# Fitting a minibinder to a Brucella DjlA-domain protein

A surface that mixes hydrophobic side chains, charged groups and exposed backbone poses a chemical problem: a binder must cover the greasy parts without leaving polar groups buried and unpaired. The site considered here, on a Brucella co-chaperone DjlA N-terminal domain-containing protein, was such a surface. All structures and binding outcomes below were computed, and none was measured.

Target sequence: MRGGIHDNVSRNSRGSMSESIFERISAFLSKKNAVQRVAEDPALASELLLLLHVVVADGNQHPAEIAAFKEIAANNFGIPPEELPEVAEYLKDFGYETTTKQAANMLAEMAPERRLALLSDLMKIACSDHRLDRSETTMIQRIANTLGIKPEELHKVRQASSCG

Starting minibinder, 73 residues: SEAAIVRRFMRGAERVIEREGLSVEEALVARMLAFRRAFRIVRRERRARGEYDEDNDDELRRRVRRLADEAVQ

In silico complex, binder last:
């Protein structure tokens, strides 16, 4: 049921036919803002939370990792900077009670290519200052194991990263 | 008390957020860090008193979450 993210995109892409004013109005009225999408999709919320778990993995706050999180949210999840405050407020409450393992388990039925895309995003955050510390490495390994990502796949993602 | 521990860390995070003008994302991270620190201390103190085991970790997490919400009300 929760193939989730693609359902929303499919609705928005219905406008590929000849444009009419009716089709454009219908697409506009169907659009959900980012906080609604995240609140209605536990898998999407879990992906974003895992990104934040990497940001906090070593117990310190790193500006480069926060910047990378913002870029990924905008570019890969469709959450522009002006909508991020409401998403952040939702993620705060969700995040206090959700462990890394619980969030990764919410994603157990993701398609394999989506799991690798998430791993690539996690690695991008961890490598944003061109350093990869042990706490981030350990966290990413745990997430990969829970998602069923094979060691050779993780190795390829790491080699493609800016740490690689 | 547990409430006092949680209040110290959560209100401390709010003071840093305001003093340094942290962005929304920086503030989220600061709050998550403060929560994790407070939770670890509360858990450690319960464990030292023999009042914690892994079976009640979720219940403790929910309690600390409620205390954190109250602290920054």
């Amino acid at each position: 049921m929760r193939g989730g993210i693609h359902d929303n995109v499919s609705r928005n892409s219905r406008g590929s036919m000849s444009e009419s004013i009716f089709e454009r109005i219908s697409a506009f009225l169907s659009k959900k803002n980012a906080v609604q999408r995240v609140a209605e999709d536990p898998a999407l919320a879990s992906e974003l939370l895992l990104l934040l778990h990497v940001v906090v993995a070593d117990g310190n706050q790193h500006p480069a990792e926060i910047a990378a999180f913002k870029e990924i949210a905008a570019n890969n999840f469709g959450i522009p900077p002006e909508e991020l405050p409401e998403v952040a407020e939702y993620l705060k409450d969700f995040g206090y009670e959700t462990t890394t393992k619980q969030a990764a388990n919410m994603l157990a039925e993701m398609a394999p290519e989506r799991r690798l895309a998430l791993l690539s995003d996690l690695m991008k955050i961890a490598c944003s200052d061109h350093r990869l510390d042990r706490s981030e490495t350990t966290m990413i390994q745990r997430i990969a194991n829970t998602l069923g990502i094979k060691p050779e796949e993780l190795h390829k993602v790491r080699q493609a990263s800016s740490c690689g | 008390s547990e409430a006092a521990i949680v209040r110290r860390f959560m209100r401390g995070a709010e003071r840093v957020i305001e003093r340094e003008g942290l962005s929304v994302e920086e503030a989220l991270v600061a709050r998550m860090l403060a929560f994790r620190r407070a939770f670890r201390i509360v858990r450690r103190e319960r464990r030292a008193r023999g009042e914690y085991d892994e079976d009640n970790d979720d219940e403790l997490r929910r309690r600390v979450r409620r205390l954190a919400d109250e602290a920054v009300q």

The binder met the target mainly through helix 2, with support from helix 3. Each step introduced mutations into the reference, meaning the best binder so far, and was judged against it. Mutations were carried forward only when the prediction improved.

## Step 1: L28K+D58S

By the model's reckoning, L28K+D58S was a weaker binder than the reference. L28, in helix 2, had nestled against target L52, A88 and K92, while D58 in helix 3 only grazed target Q102. The variant could not be placed reliably. A lysine among hydrophobic groups and beside another lysine was the likelier culprit, though neither mutation was tested alone.

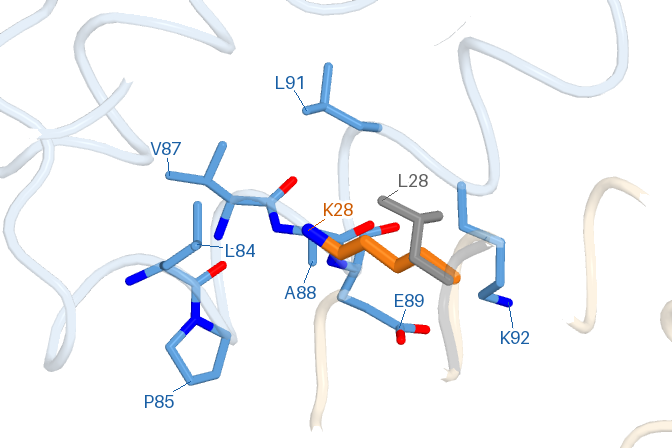
L28K overlaid on the earlier pose near target A88 and K92, with the old side chain gray, the new one orange and target residues blue. In every panel, a dashed line is a polar contact in that particular model; the text goes by what most predictions agree on, which may be fewer bonds.

## Step 2: F35Y

With F35Y, recognition of the target was predicted to deteriorate. The helix 2 phenylalanine had rested against target Y96. Tyrosine adds only a hydroxyl, which may have been costly to remove from water, but no dependable complex emerged to support that idea.

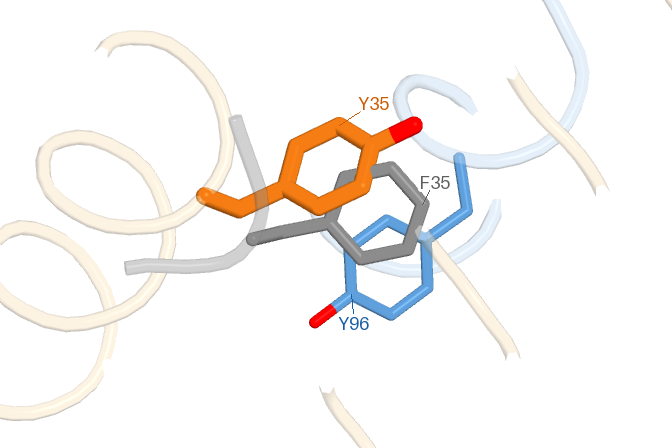
F35Y beside target Y96.

## Step 3: A30N+R61Y

A30N+R61Y produced looser computed binding than the reference. Binder A30 had brushed target Q61, and R61 in helix 3 had lain against target E97. Asparagine may have crowded a small space, or tyrosine may have forfeited a helpful positive charge. With the variant's position uncertain, the two effects could not be separated.

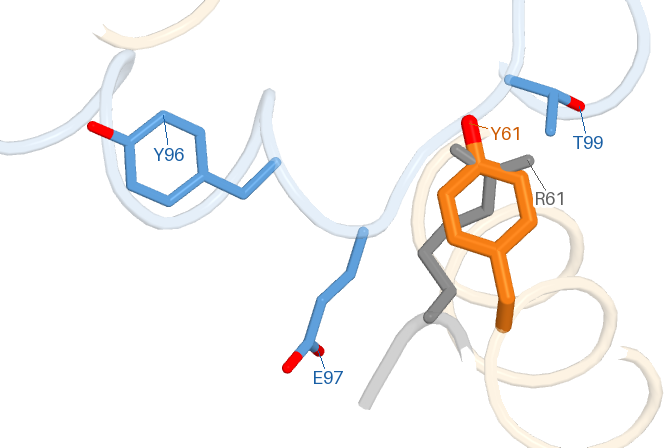
R61Y superimposed on the earlier pose, with target Y96, E97 and T99.

## Step 4: V24P

Predicted binding strength for V24P seemed lower than for the reference. V24, at the beginning of helix 2, had touched target P85. Proline restricts the backbone and presents a different shape from branched valine, so it perhaps fitted less well, although the model gave no trustworthy arrangement.

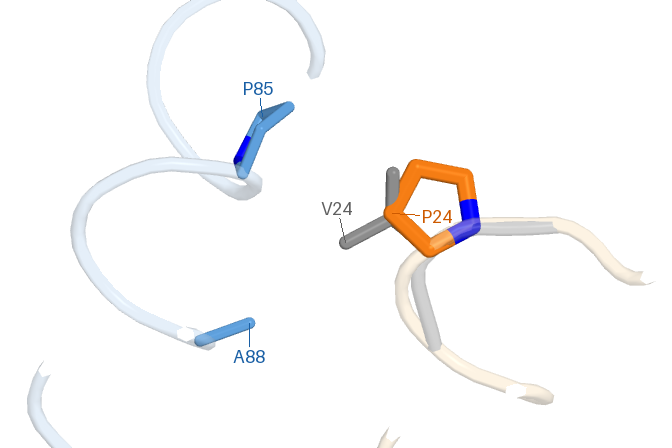
V24P laid onto the earlier pose near target P85 and A88.

## Step 5: V29S

The model rated V29S a weaker binder than the reference. This helix 2 valine had sat among target V55, Q61 and I66. The serine's contacts were unresolved, but a smaller, polar side chain would probably cover that largely hydrophobic patch poorly.

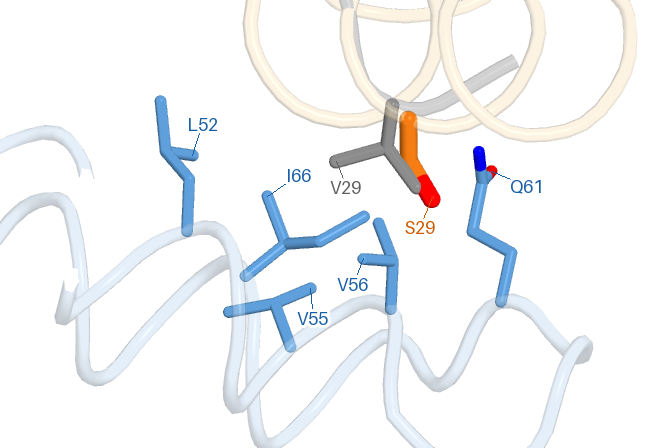
V29S on the earlier pose, among target V55, Q61 and I66.

## Step 6: L33Y

Recognition was expected to worsen with L33Y. Binder L33 had fitted against target V56 and the loop of G59, N60 and Q61. The variant had no convincing placement. A long, rigid aromatic ring may have been too bulky for a space bounded by loop backbone.

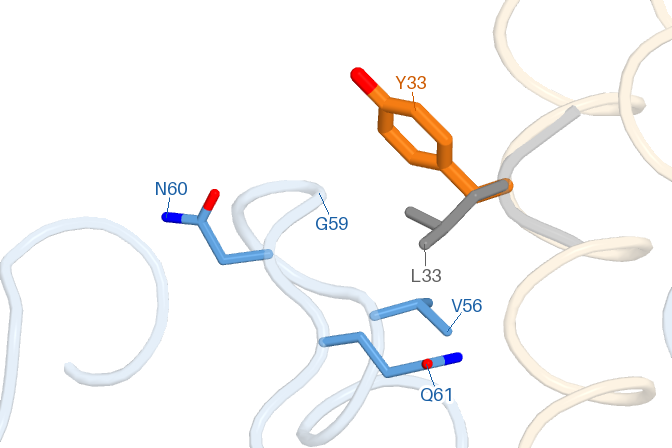
L33Y with target V56, G59, N60 and Q61.

## Step 7: R31K

R31K, compared with the reference, gave looser modelled binding. The helix 2 arginine had only skimmed target K92 and Y96, and lysine preserved its charge. Those faint contacts did not explain the loss, and no reliable new ones were available.

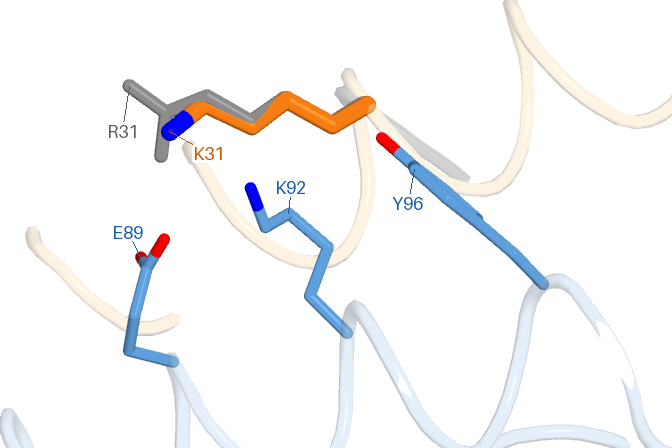
R31K near target E89, K92 and Y96.

## Step 8: L22I

Computed affinity for L22I appeared lower than for the reference. L22 lay in the loop before helix 2, just within reach of target Q61. Isoleucine moves the side-chain branch closer to the backbone, but the binding geometry was uncertain and the cause remained unclear.

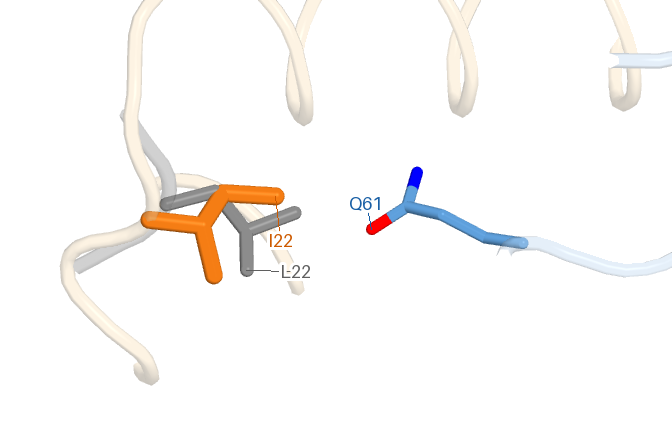
L22I overlaid on the earlier pose beside target Q61.

## Step 9: E25Y+L33T

By the model's estimate, E25Y+L33T bound more weakly than the reference. E25, early in helix 2, had formed a salt bridge with target K70 and touched target L84. Threonine at binder position 33 offered less hydrophobic surface to target V56 than leucine had. Either that loss or the tyrosine's bulk could have been responsible, and no credible complex distinguished them.

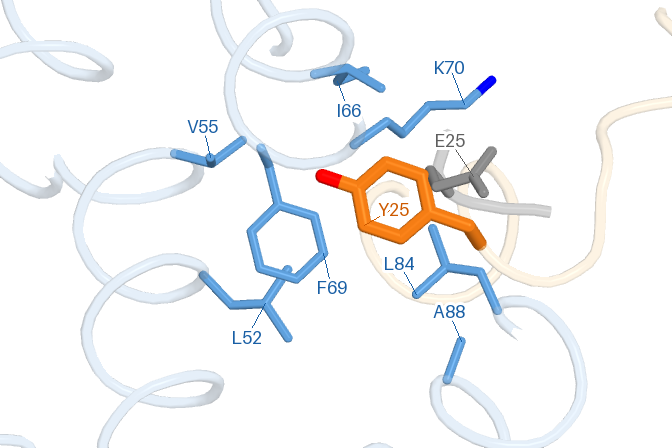
E25Y among target I66, F69, K70 and L84.

## Step 10: M32Q

With M32Q, predicted recognition deteriorated. Binder M32, midway along helix 2, had leaned on target L52. Glutamine is similar in length but ends in a polar amide, probably a poor partner for leucine. Where the variant would sit was left unsettled.

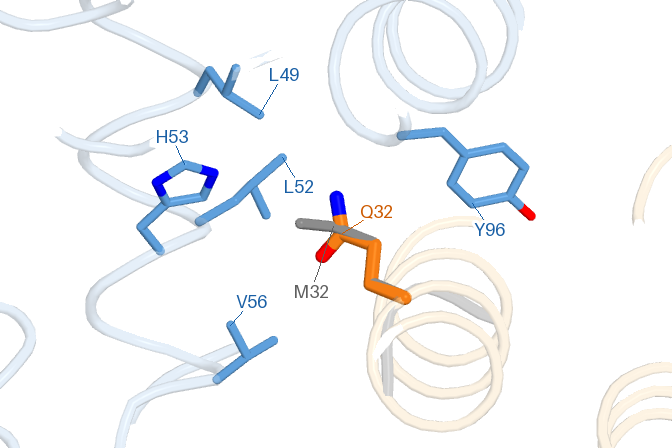
M32Q on the earlier pose near target L52, V56 and Y96.

## Step 11: R37L

R37L produced looser predicted binding than the reference. The helix 2 arginine had donated a hydrogen bond to the backbone of target G59. A leucine side chain cannot do this, which plausibly explained the decline, although the variant was not positioned with confidence.

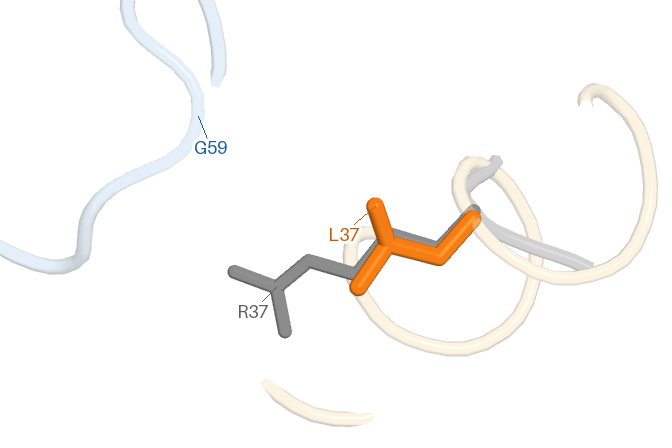
R37L superimposed on the earlier pose beside target G59.

## Step 12: L33E

Modelled binding strength for L33E seemed lower than for the reference. No clear bound arrangement emerged. Glutamate in the leucine's place would press a charge against target V56 and the adjoining loop, probably shedding water without gaining a compensating partner.

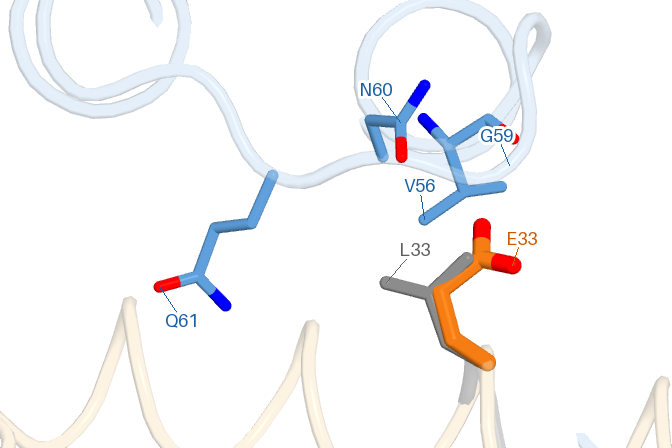
L33E laid onto the earlier pose, with target V56, G59, N60 and Q61.

## Step 13: R65L

The model judged R65L a weaker binder than the reference. From helix 3, R65 had contacted target Y96 and formed salt bridges with target D93 and E97. Leucine's contacts could not be established, but losing the positive charge facing this acidic patch was a likely cost.

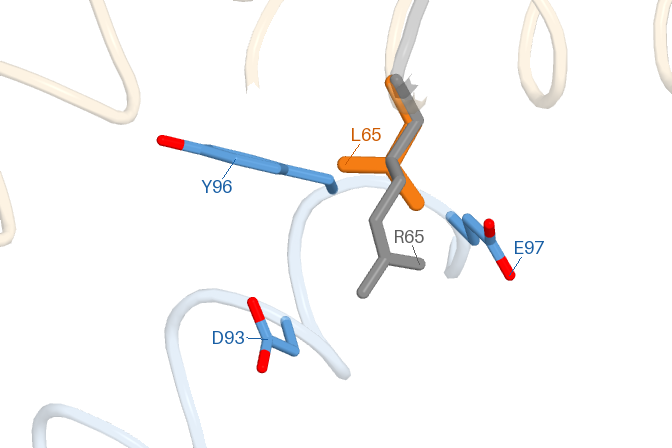
R65L on the earlier pose near target D93, Y96 and E97.

## Step 14: E25L

With E25L, recognition was predicted to improve greatly, and the variant became the reference. Binder position 25 gave up its salt bridge to target K70 and its contact with target L84. The leucine instead lay against target F69 while still touching K70.

Lysine has a hydrocarbon stem beneath its charge, and together with a phenylalanine ring it can form a hydrophobic surface. Covering that surface was probably worth more than the salt bridge.

Contacts also shifted elsewhere. Binder M32 reached target G95, and binder R36 met target A57 and hydrogen-bonded to its backbone. Meanwhile, binder E26 lost contact with target I66, binder L28 with target L52, and binder R65 lost its salt bridge to target E97.

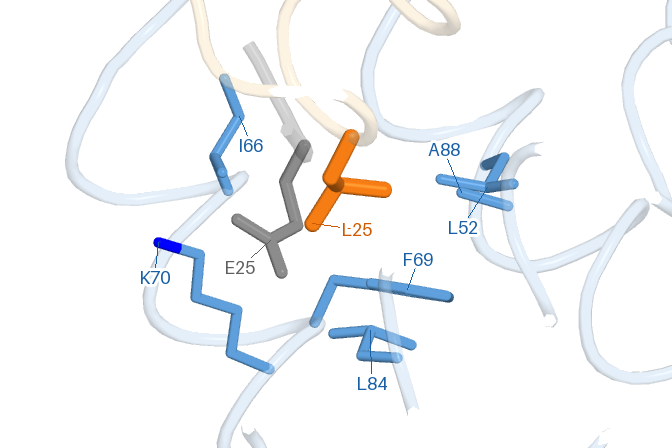
E25L with target I66, F69, K70 and L84.

## Step 15: V16R+L33I

V16R+L33I produced tighter computed binding than the reference, and both mutations were carried forward alongside E25L. V16 in helix 1 had made no steady contact, whereas the longer arginine hydrogen-bonded to target Q61. Binder I33 kept the leucine's partners, target V56, G59, N60 and Q61. The recently gained contacts with target G95 and A57 disappeared. The benefit could have come from the new hydrogen bond, from isoleucine's shape, or from both.

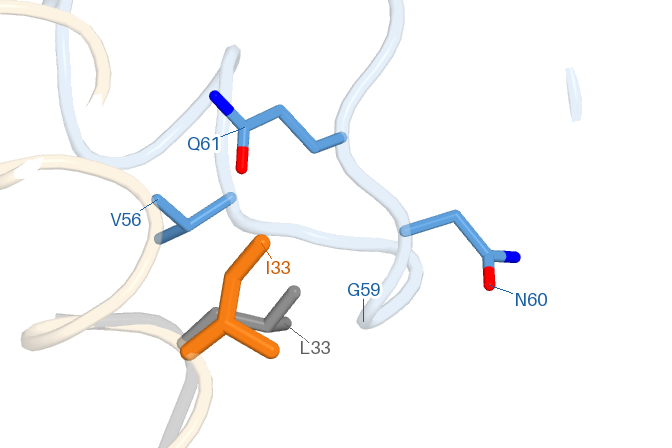
L33I against target V56, G59, N60 and Q61.

## Step 16: L25E+D57Y

Predicted affinity for L25E+D57Y seemed lower than for the reference. Binder L25 had by now contacted target I66, F69 and K70, while the restored glutamate touched target K70, L84 and P85. In helix 3, Y57 settled against target T99, which the aspartate had scarcely reached.

Binder M32 exchanged target Y96 for G95, binder V24 lost target E89, and binder R65 gained a salt bridge to target D93. Given step 14, removing the leucine was the probable cause, though D57Y was not tested separately.

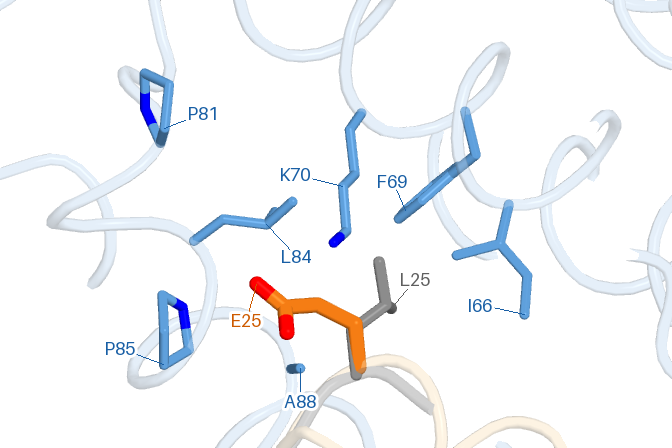
L25E near target F69, K70, L84 and P85.

## Step 17: L22F+D57N

By the model's reckoning, L22F+D57N was about as good a binder as the reference, so it was not retained. F22 in the binder's loop made fuller contact with target Q61, while binder N57 still only grazed target T99. Target Q61 gained a backbone hydrogen bond with binder A30 but lost its bond to binder R16. These gains and losses may have cancelled.

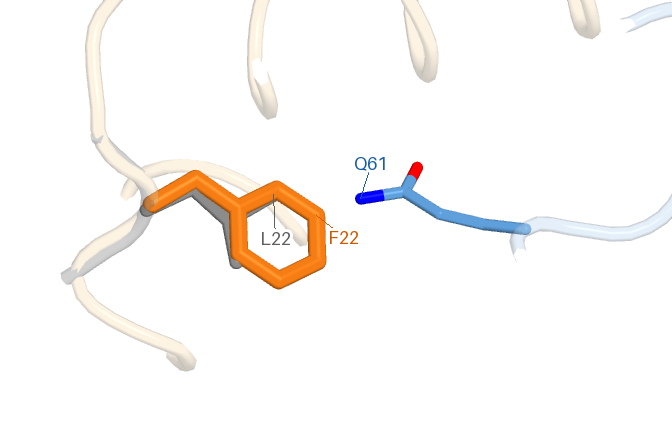
L22F beside target Q61.

## Step 18: V24P

When V24P was made in the current reference, predicted recognition deteriorated. The valine had touched target P85 and E89, whereas proline kept only P85. Together with step 4, this suggested that proline fitted the start of helix 2 less well in either background.

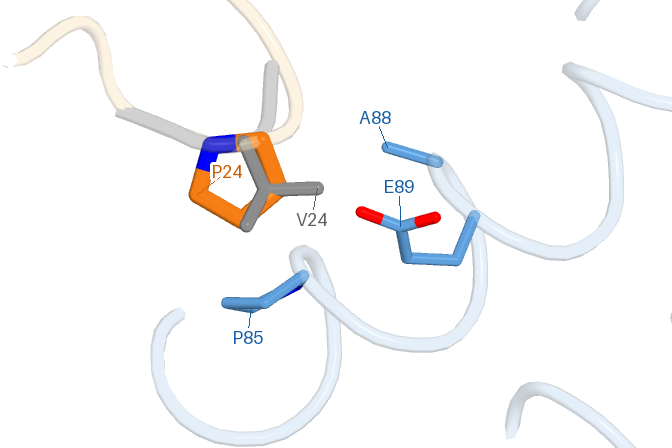
V24P with target P85, A88 and E89.

## The resulting design

The best design was V16R+E25L+L33I from step 15. It was predicted to bind far better than the start, and its interface was modelled with confidence.

Final sequence: SEAAIVRRFMRGAERRIEREGLSVLEALVARMIAFRRAFRIVRRERRARGEYDEDNDDELRRRVRRLADEAVQ

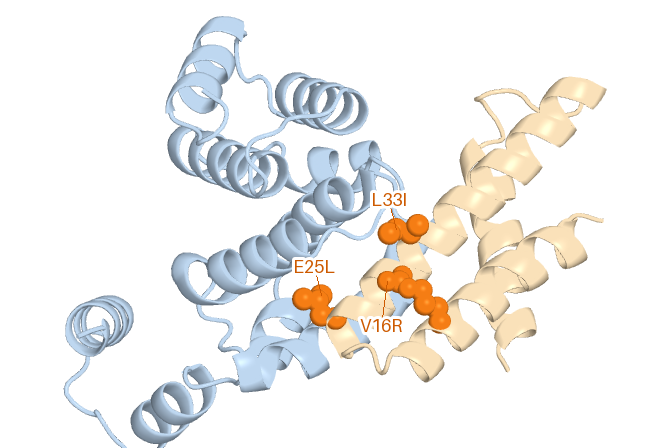
The whole final complex, with the target pale blue, the binder pale orange and the side chains of V16R, E25L and L33I as orange spheres.

## What this target wants from a binder

The predictions favored a hydrophobic face on helix 2. The clearest preference was for leucine at position 25, against target I66, F69 and K70. Binder V24, L28, V29, M32 and F35 continued that face, and position 33 suited isoleucine or leucine beside target V56 and the neighboring loop.

Around this core, the favored design placed polar partners: binder R16 and E26 hydrogen-bonded with target Q61, binder R37 with the backbone of target G59, and binder R65 faced acidic target D93 and E97.

The predictions argued against polar replacements at binder positions 29 and 32, tyrosine or glutamate at 33, tyrosine at 35, proline at 24, and leucine in place of the arginines at 37 and 65. Lysine at 28 was suspect, though tested only in a pair. Even the conservative R31K and L22I were disfavored, so chemical similarity alone was no assurance of a fit.